The target is the tRNA-binding domain of the phenylalanine--tRNA ligase beta subunit from Xylella fastidiosa.

Target sequence: GEALDLILVARIVNVVPHPESDLLQICQVDVAQDTLLQIVCGASNVRPGLVVPLALLGAKIGALTIKSTTLRGIESNGMLCSAKELGLDTEASGLMELPEDAPIGTPLA

Starting minibinder sequence: MKLLDEDYSGSYAEVIQRFLERIDEVIEEVKNSNLSEEKKEKMIEVLKDYKEHLEELKEDGAKEGSLNYAKFILGKAEEKIKEKFKKILQ

The predicted pose of the binder on its target:
């Protein structure tokens, strides 16, 4: 599909520290499906309740194709995005924060 | 000790690579210091652990796309290294 079709409005439901890395956190992320997606993230503004863009596996962001990866033994199955990664801003200090009432599970575009 | 370059220009991988090179320089500085061998060994172990971790993140395609994430991760790594050094040097 189109690169933007694979970037969804998502909500971070749970955040715990990575057991083997003091640089990373493990997020459980809701995309309005029956199961949550596990995403490992290092951004400073990660918190439960935050509504953010999530790039699904296969999404293309610039030259990157999002792949499943394992970071110190913890699987990560997507990427939480900043506005810079989406080409909406030239700088970003963290994840793009979307309105609280944004429709979870829908394409960002 | 200063690990972060004030010039964060370049790609995600380039910024991380410069930090890794600075870690190698600090390892040599520690080796050539007047510290006890025990303290040198502990400090070098800390540096090598973070170096290995950051090398993994540099190779991670999902994390390579944002220079801003690199700045956050590297800033946190420097802070953690300094905290561990402080404890070793007490």

Every structure and binding effect described here is a computational prediction, not a measurement.

## Step 1: L67Y and K76Y

Both swaps are on binder helix 3, where Leu67 grazes the target's Lys84 and Lys76 rests against the target's Leu23. Together they are predicted to weaken binding sharply. The variant has no reliable pose, so there are no new contacts to inspect, and neither tyrosine can be singled out. The starting design stays.

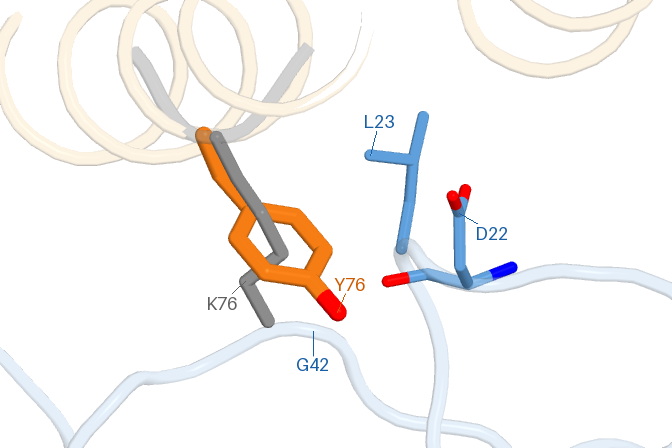
K76Y laid onto the earlier pose, with the old side chain gray, the new one orange, and target residues Asp22, Leu23 and Gly42 blue. Throughout, dashed lines are the polar contacts of just the one model drawn; some don't hold up in repeat predictions, and the text doesn't count them.

## Step 2: Y50K and D60S

On binder helix 2, Tyr50 hydrogen-bonds to the target's Asp22 and lies against it and Leu23, while Asp60 only brushes the target's Thr69 and Leu71. This variant is predicted to associate far less readily than the starting design. It cannot be placed with confidence. Losing the tyrosine's ring and hydroxyl is a plausible cause, though the swaps are not separated. Both are dropped.

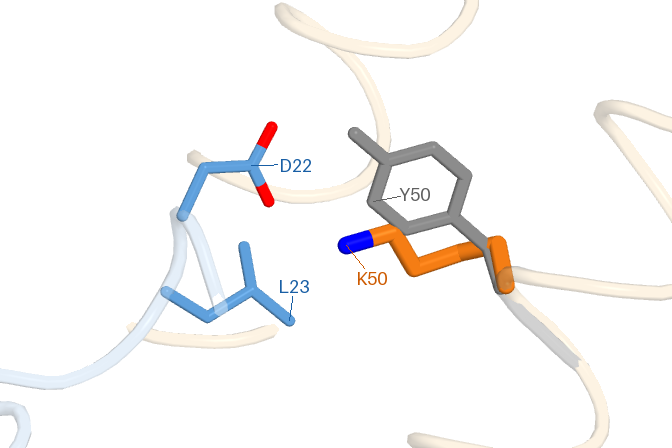
Y50K laid onto the earlier pose, beside target Asp22 and Leu23.

## Step 3: G65L

Gly65, in the binder loop between helices 2 and 3, makes only glancing contact with the target's Leu64. Leucine here greatly improves predicted binding, making this the best design so far.

Leu65 settles against the target's Leu71 and the pose shifts. Binder Leu54 now meets target Leu23, binder Asp60 hydrogen-bonds to the backbone of target Arg72, and binder Glu64 reaches target Thr69. The leucine probably supplies a hydrophobic anchor that glycine cannot, helping its neighbours seat.

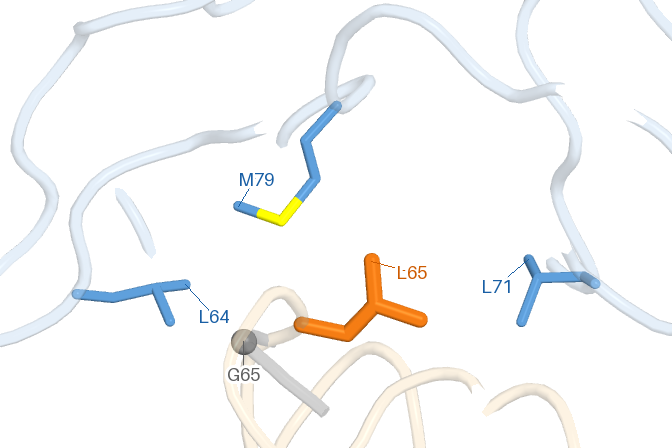
G65L with the old binder laid onto the new pose, near target Leu64, Leu71 and Met79.

## Step 4: D60T and N68I

Binder Asp60 now lies against the target's Thr70 and Leu71, with backbone-mediated hydrogen bonds to Thr69 and Arg72. Asn68, on binder helix 3, hydrogen-bonds to the target's Ser82 and touches Glu85. The two swaps weaken modelled binding and are not kept.

Thr60 retains only the Leu71 contact, and Ile68 leans on the target's Lys84, Ala92 and Ser93. The pose shifts, gaining some helix 3 packing but losing that of binder Leu54, Leu57 and Leu65. The missing hydrogen bonds may have held the binder in register.

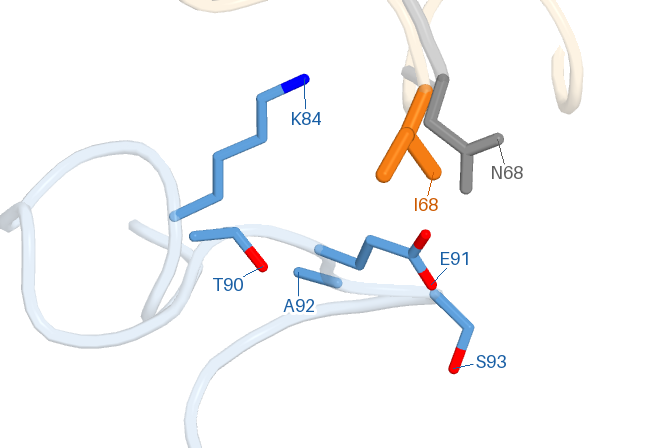
N68I with the old binder laid onto the new pose, near target Lys84, Ala92 and Ser93.

## Step 5: D60E and K63E

Binder Asp60 runs along the target's strand and adjoining loop from Thr69 to Arg72, while Lys63 in the binder loop scarcely reaches the target's Leu64. The variant is expected to associate more readily than the best design so far, and both swaps carry forward.

Glu60 keeps the hydrogen bonds and the Leu71 contact but leaves Thr70, and Glu63 remains peripheral. The contacts do not explain the gain or show which swap provides it.

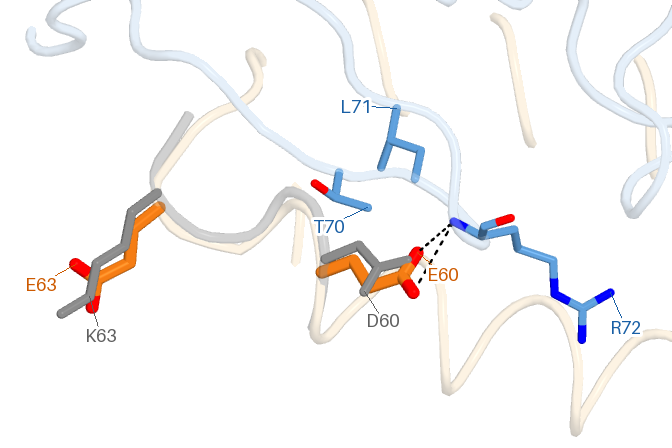
D60E and K63E, shown with target Thr70, Leu71 and Arg72.

## Step 6: Y50N and L65I

Binder Tyr50 covers the target's Asp22 and Leu23, and binder Leu65 sits on the target's Leu71. This pair badly impairs predicted binding and is discarded. No dependable pose emerges. Asparagine may be too short and polar to stand in for the ring, but the isoleucine could contribute too.

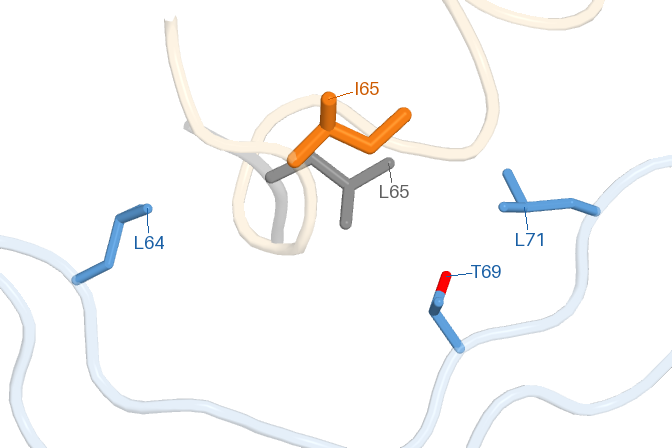
L65I laid onto the earlier pose, beside target Leu64, Thr69 and Leu71.

## Step 7: H53K and E60D

His53, on binder helix 2, nestles among the target's Ser21, Leu23 and Arg72, hydrogen-bonding to the serine and arginine. Binder Glu60 engages the target's Thr69, Leu71 and Arg72. These swaps are computed to weaken binding greatly, so neither stays.

Lys53 trades all of the histidine's contacts for a salt bridge to the target's Asp22. Asp60 holds on to Leu71 and Arg72 but loses the bond to Thr69. An exposed salt bridge is probably poor compensation for a snug fit, although shortening residue 60 may share the blame.

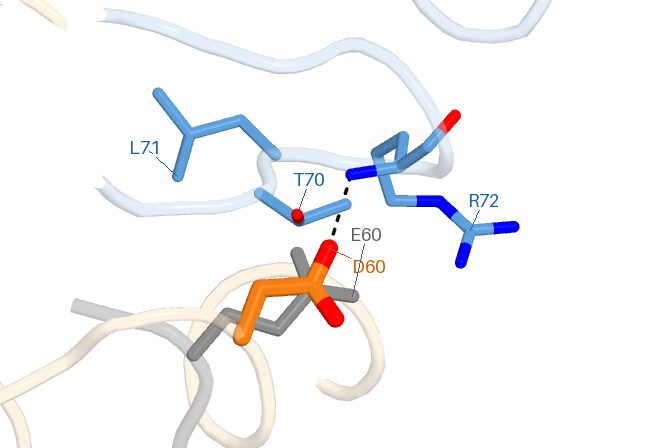
E60D beside target Thr70, Leu71 and Arg72.

## Step 8: E60G

This swap removes the side chain of binder Glu60, the residue that lies on the target's Leu71 and bonds to Thr69 and the Arg72 backbone. The variant is predicted to associate much less readily than the best design so far.

Gly60 hardly reaches Thr69, and binder Tyr69 loses its hydrogen bond to the backbone of target Val40. The glutamate seems to fasten this end of helix 2 to the target, and glycine may also loosen the helix itself. Glu60 stays.

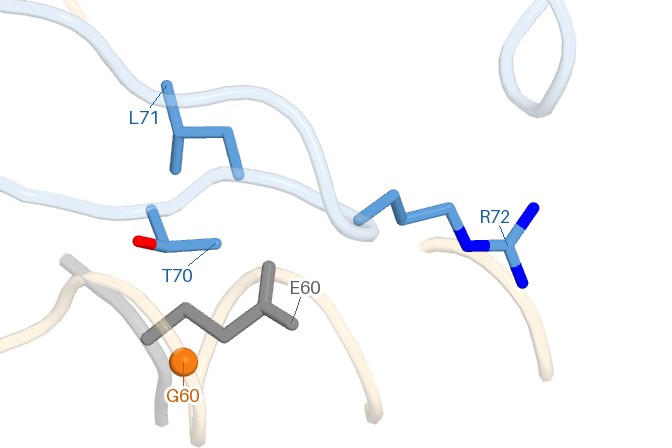
E60G beside target Thr70, Leu71 and Arg72.

## Step 9: E64D and L67E

Glu64 in the binder loop touches the target's Lys67 and Thr69, while binder Leu67 is only just in reach of the target's Lys84. The pair improves predicted binding and becomes part of the best design so far.

Asp64 forms a salt bridge with Lys67 while staying against Thr69, and Glu67 forms one with Lys84. Binder Asn68 gains a hydrogen bond to the backbone of target Ala92, although binder Glu60 loses its bond to Thr69. Pairing acids with the target's lysines is the likely benefit, but neither swap is tested alone.

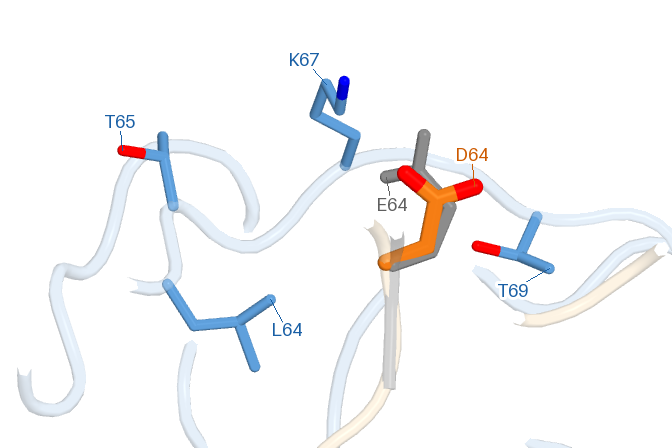
E64D among target Leu64, Thr65, Lys67 and Thr69.

## Step 10: H53Y

Binder His53 links the target's Ser21 and Arg72 through hydrogen bonds and also touches Leu23. Tyrosine in its place is predicted to weaken binding severely, so histidine stays.

Tyr53 keeps the packing and the Ser21 bond, and adds bonds to the target backbone at Asp22 and Leu23. However, the bond to Arg72 goes, and binder Leu54 comes off Leu23. The polar link to Arg72 may be worth more than the new bonds, or the larger ring may fit poorly.

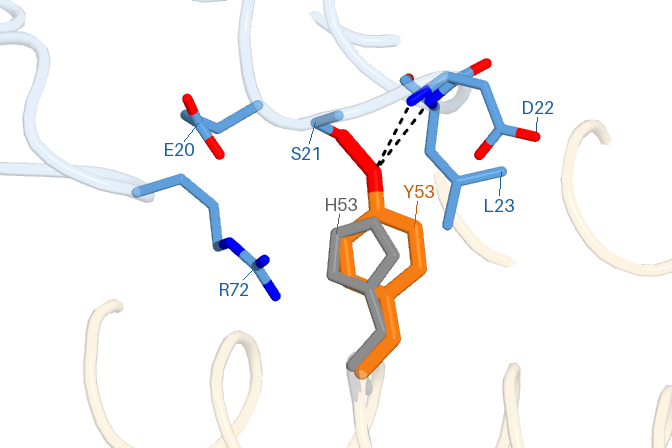
H53Y among target Ser21, Asp22, Leu23 and Arg72.

## Step 11: L54I and N68W

Leu54 on binder helix 2 contacts the target's Leu23. Binder Asn68 touches the target's Lys84 and hydrogen-bonds to Ser82 and the Ala92 backbone. The variant is modelled as associating less readily and is set aside.

Ile54 nearly loses Leu23. Trp68 lies across the target's Lys84 and Glu85 without the asparagine's bonds, and binder Glu67 loses its salt bridge. Added bulk apparently fails to replace those polar contacts, though either swap could be responsible.

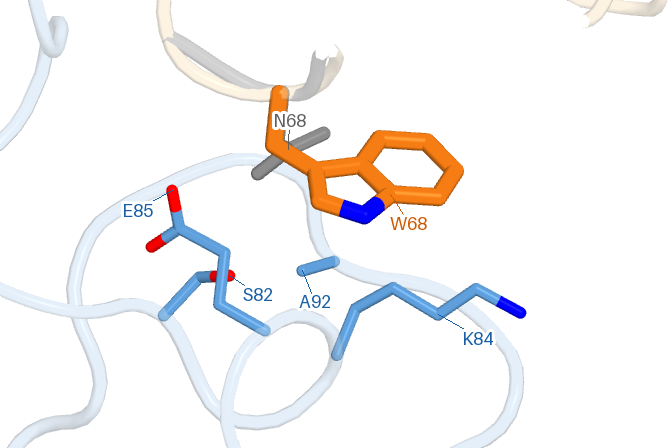
N68W with target Ser82, Lys84, Glu85 and Ala92.

## Step 12: Y69L

Tyr69 on binder helix 3 hydrogen-bonds to the target backbone at Val40 and Cys41, and rests against Cys41 and Met79. Leucine here impairs computed binding and is not kept.

Leu69 touches only Cys41, and binder Asn68 loses its bond to target Ala92. The site seems to need the tyrosine's reach and hydroxyl as well as a hydrophobic surface.

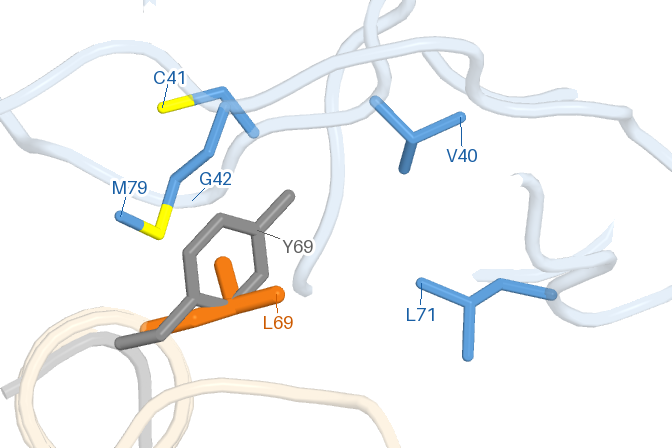
Y69L with target Val40, Cys41 and Met79.

## Step 13: Y50W and I73F

Binder Tyr50 bonds to the target's Asp22 and covers Leu23, while Ile73 on binder helix 3 meets the target's Leu23 and Leu24. The swaps are expected to weaken binding by a large margin, and both are dropped.

Trp50 keeps Leu23 but loses Asp22, and Phe73 contacts the target's Leu24 and Gly42. The binder also loses its Leu54 packing and Glu67 salt bridge. Enlarging both residues may crowd this target loop and disturb the fit farther away.

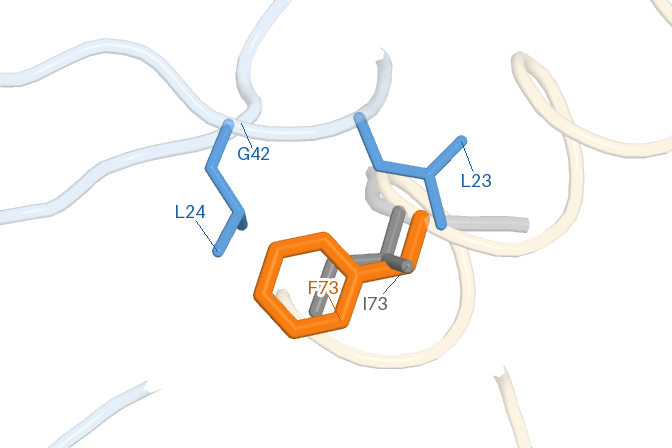
I73F beside target Leu23, Leu24 and Gly42.

## Step 14: H53E

Binder His53, held between the target's Ser21, Leu23 and Arg72, is swapped for an acid. The variant is predicted to associate about as readily as the best design so far, which keeps its histidine.

Glu53 preserves the packing and the Ser21 bond and forms a salt bridge with Arg72. It also sits near the target's negatively charged Asp22, and binder Leu54 loses Leu23, so gains and costs may cancel. Unlike lysine and tyrosine, glutamate retains a polar link to Arg72, which suggests that link matters.

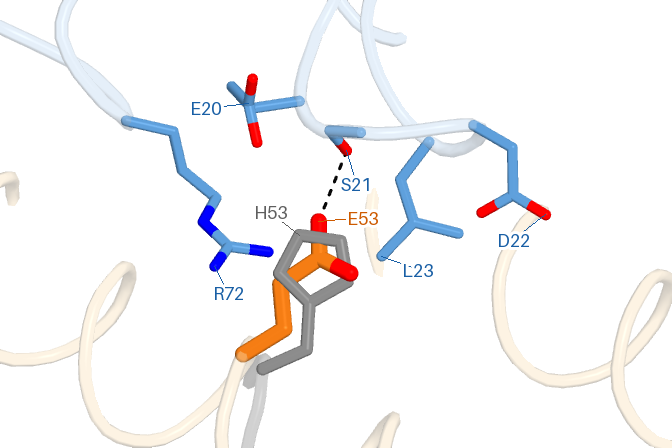
H53E among target Ser21, Asp22, Leu23 and Arg72.

## Step 15: L65I and S66N

In the binder loop, Leu65 sits on the target's Leu71, while Ser66 touches the target's Met79 and Glu85 and hydrogen-bonds to the latter. The pair lowers predicted binding and is not carried forward.

Ile65 contacts the target's Thr69 and Leu71, and Asn66 keeps Met79 and the Glu85 bond. Elsewhere, despite some new contacts, the binder's His53, Asn68 and Tyr69 lose hydrogen bonds to the target's Arg72, Ala92 and Val40, respectively. Small shape changes in the loop may be passed along to both helices.

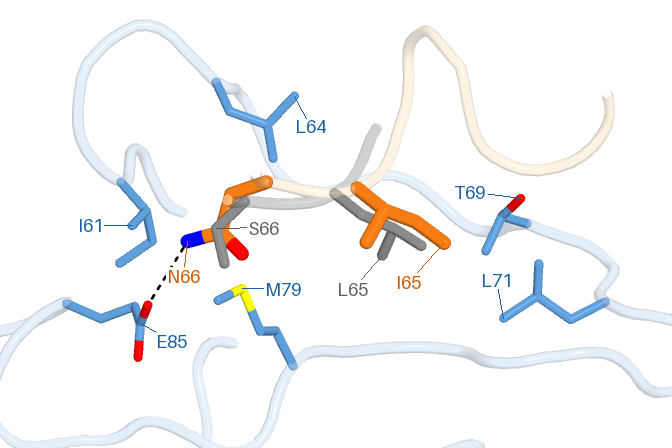
S66N and L65I with target Thr69, Leu71, Met79 and Glu85.

## Step 16: F72D

Phe72 on binder helix 3 lies over the target's loop residues Gly42, Ala43, Ser93 and Gly94. Aspartate here is predicted to strengthen binding, giving a new best design so far.

Asp72 keeps the Ala43 contact and hydrogen-bonds to the Gly94 backbone, although binder Ile73 leaves the target's Leu23 and Leu24. Small residues leave backbone groups accessible, so this patch probably suits a short hydrogen-bond acceptor better than an aromatic ring.

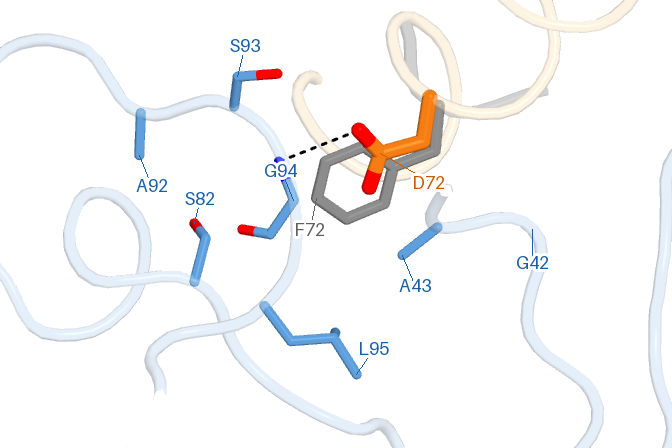
F72D with target Gly42, Ala43, Ser93 and Gly94.

## Step 17: L54Y

Binder Leu54 makes a hydrophobic contact with the target's Leu23. The tyrosine variant is predicted to associate far less readily, so leucine stays. With no trustworthy pose, the reason is uncertain, but the ring may be too large for the space between the binder's helices and the target.

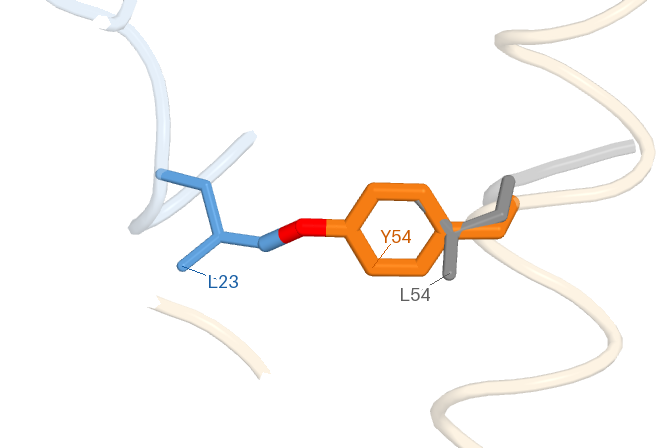
L54Y beside target Leu23.

## Step 18: D72G and K80I

On binder helix 3, Asp72 touches the target's Ala43 and bonds to the Gly94 backbone, while Lys80 lies against the target's Asp22. The pair impairs predicted binding, and neither swap is kept.

Gly72 only skims the target's Gly42, Ile80 still touches Asp22, and binder Ile73 regains the target's Leu23 and Leu24. Losing the Gly94 bond is a likely cost, though removing a positive charge beside Asp22 could also matter.

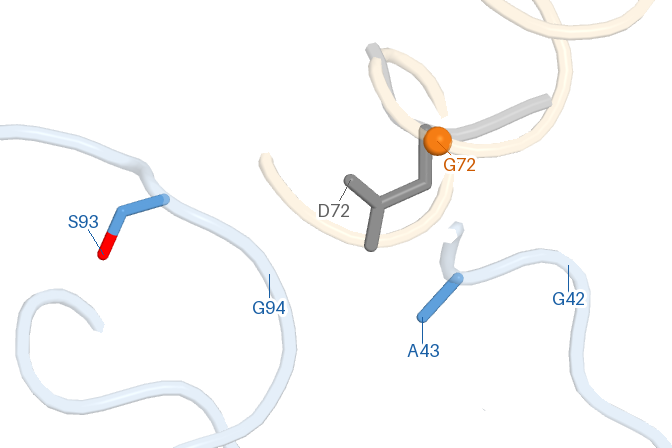
D72G with target Gly42, Ala43, Ser93 and Gly94.

## What this target wants

The best design overall is the one from step 16. It carries G65L, D60E, K63E, E64D, L67E and F72D, and is predicted to bind far better than the start, with a confidently modelled interface.

Final sequence: MKLLDEDYSGSYAEVIQRFLERIDEVIEEVKNSNLSEEKKEKMIEVLKDYKEHLEELKEEGAEDLSENYAKDILGKAEEKIKEKFKKILQ

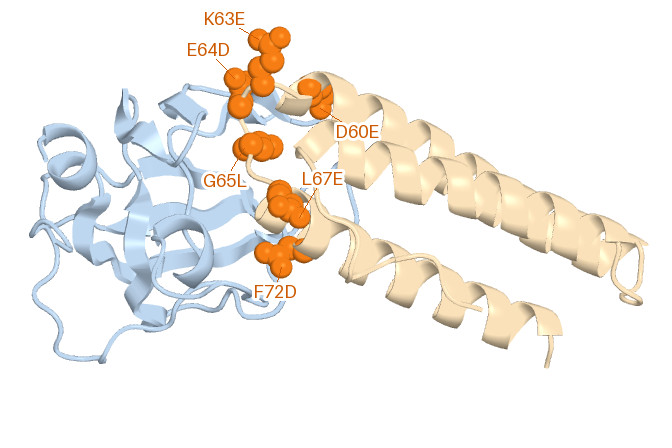
The whole final complex, with the target pale blue, the binder pale orange, and side chains that differ from the start as orange spheres.

The predictions favor hydrophobic contacts of the appropriate size around the target's Leu23 and Leu71. The binder's Tyr50, His53 and Leu54 gather around Leu23, supported by Lys76 and Ala77, while its Glu60 and Leu65 cover Leu71. Leucine at binder position 65 gives the clearest single gain.

Around those patches, the predictions favor well-placed polar groups. Binder position 53 does best with histidine or glutamate, linking the target's Ser21 and Arg72. The binder's Glu60, Asn68, Tyr69 and Asp72 bond to the target backbone at Arg72, Ala92, Val40 and Gly94, respectively, and its Tyr50 and Ser66 bond to the target's Asp22 and Glu85. Acids at binder positions 64 and 67, tested together, complement the target's Lys67 and Lys84.

In the binder, the predictions argue against tyrosine at 53 or 54, glycine at 60 and leucine at 69. Every variant that replaces Tyr50, makes position 68 hydrophobic or puts isoleucine at 65 also fares worse, though always alongside another swap. Overall, they favor side chains that fit closely and preserve these polar contacts over ones that simply add bulk.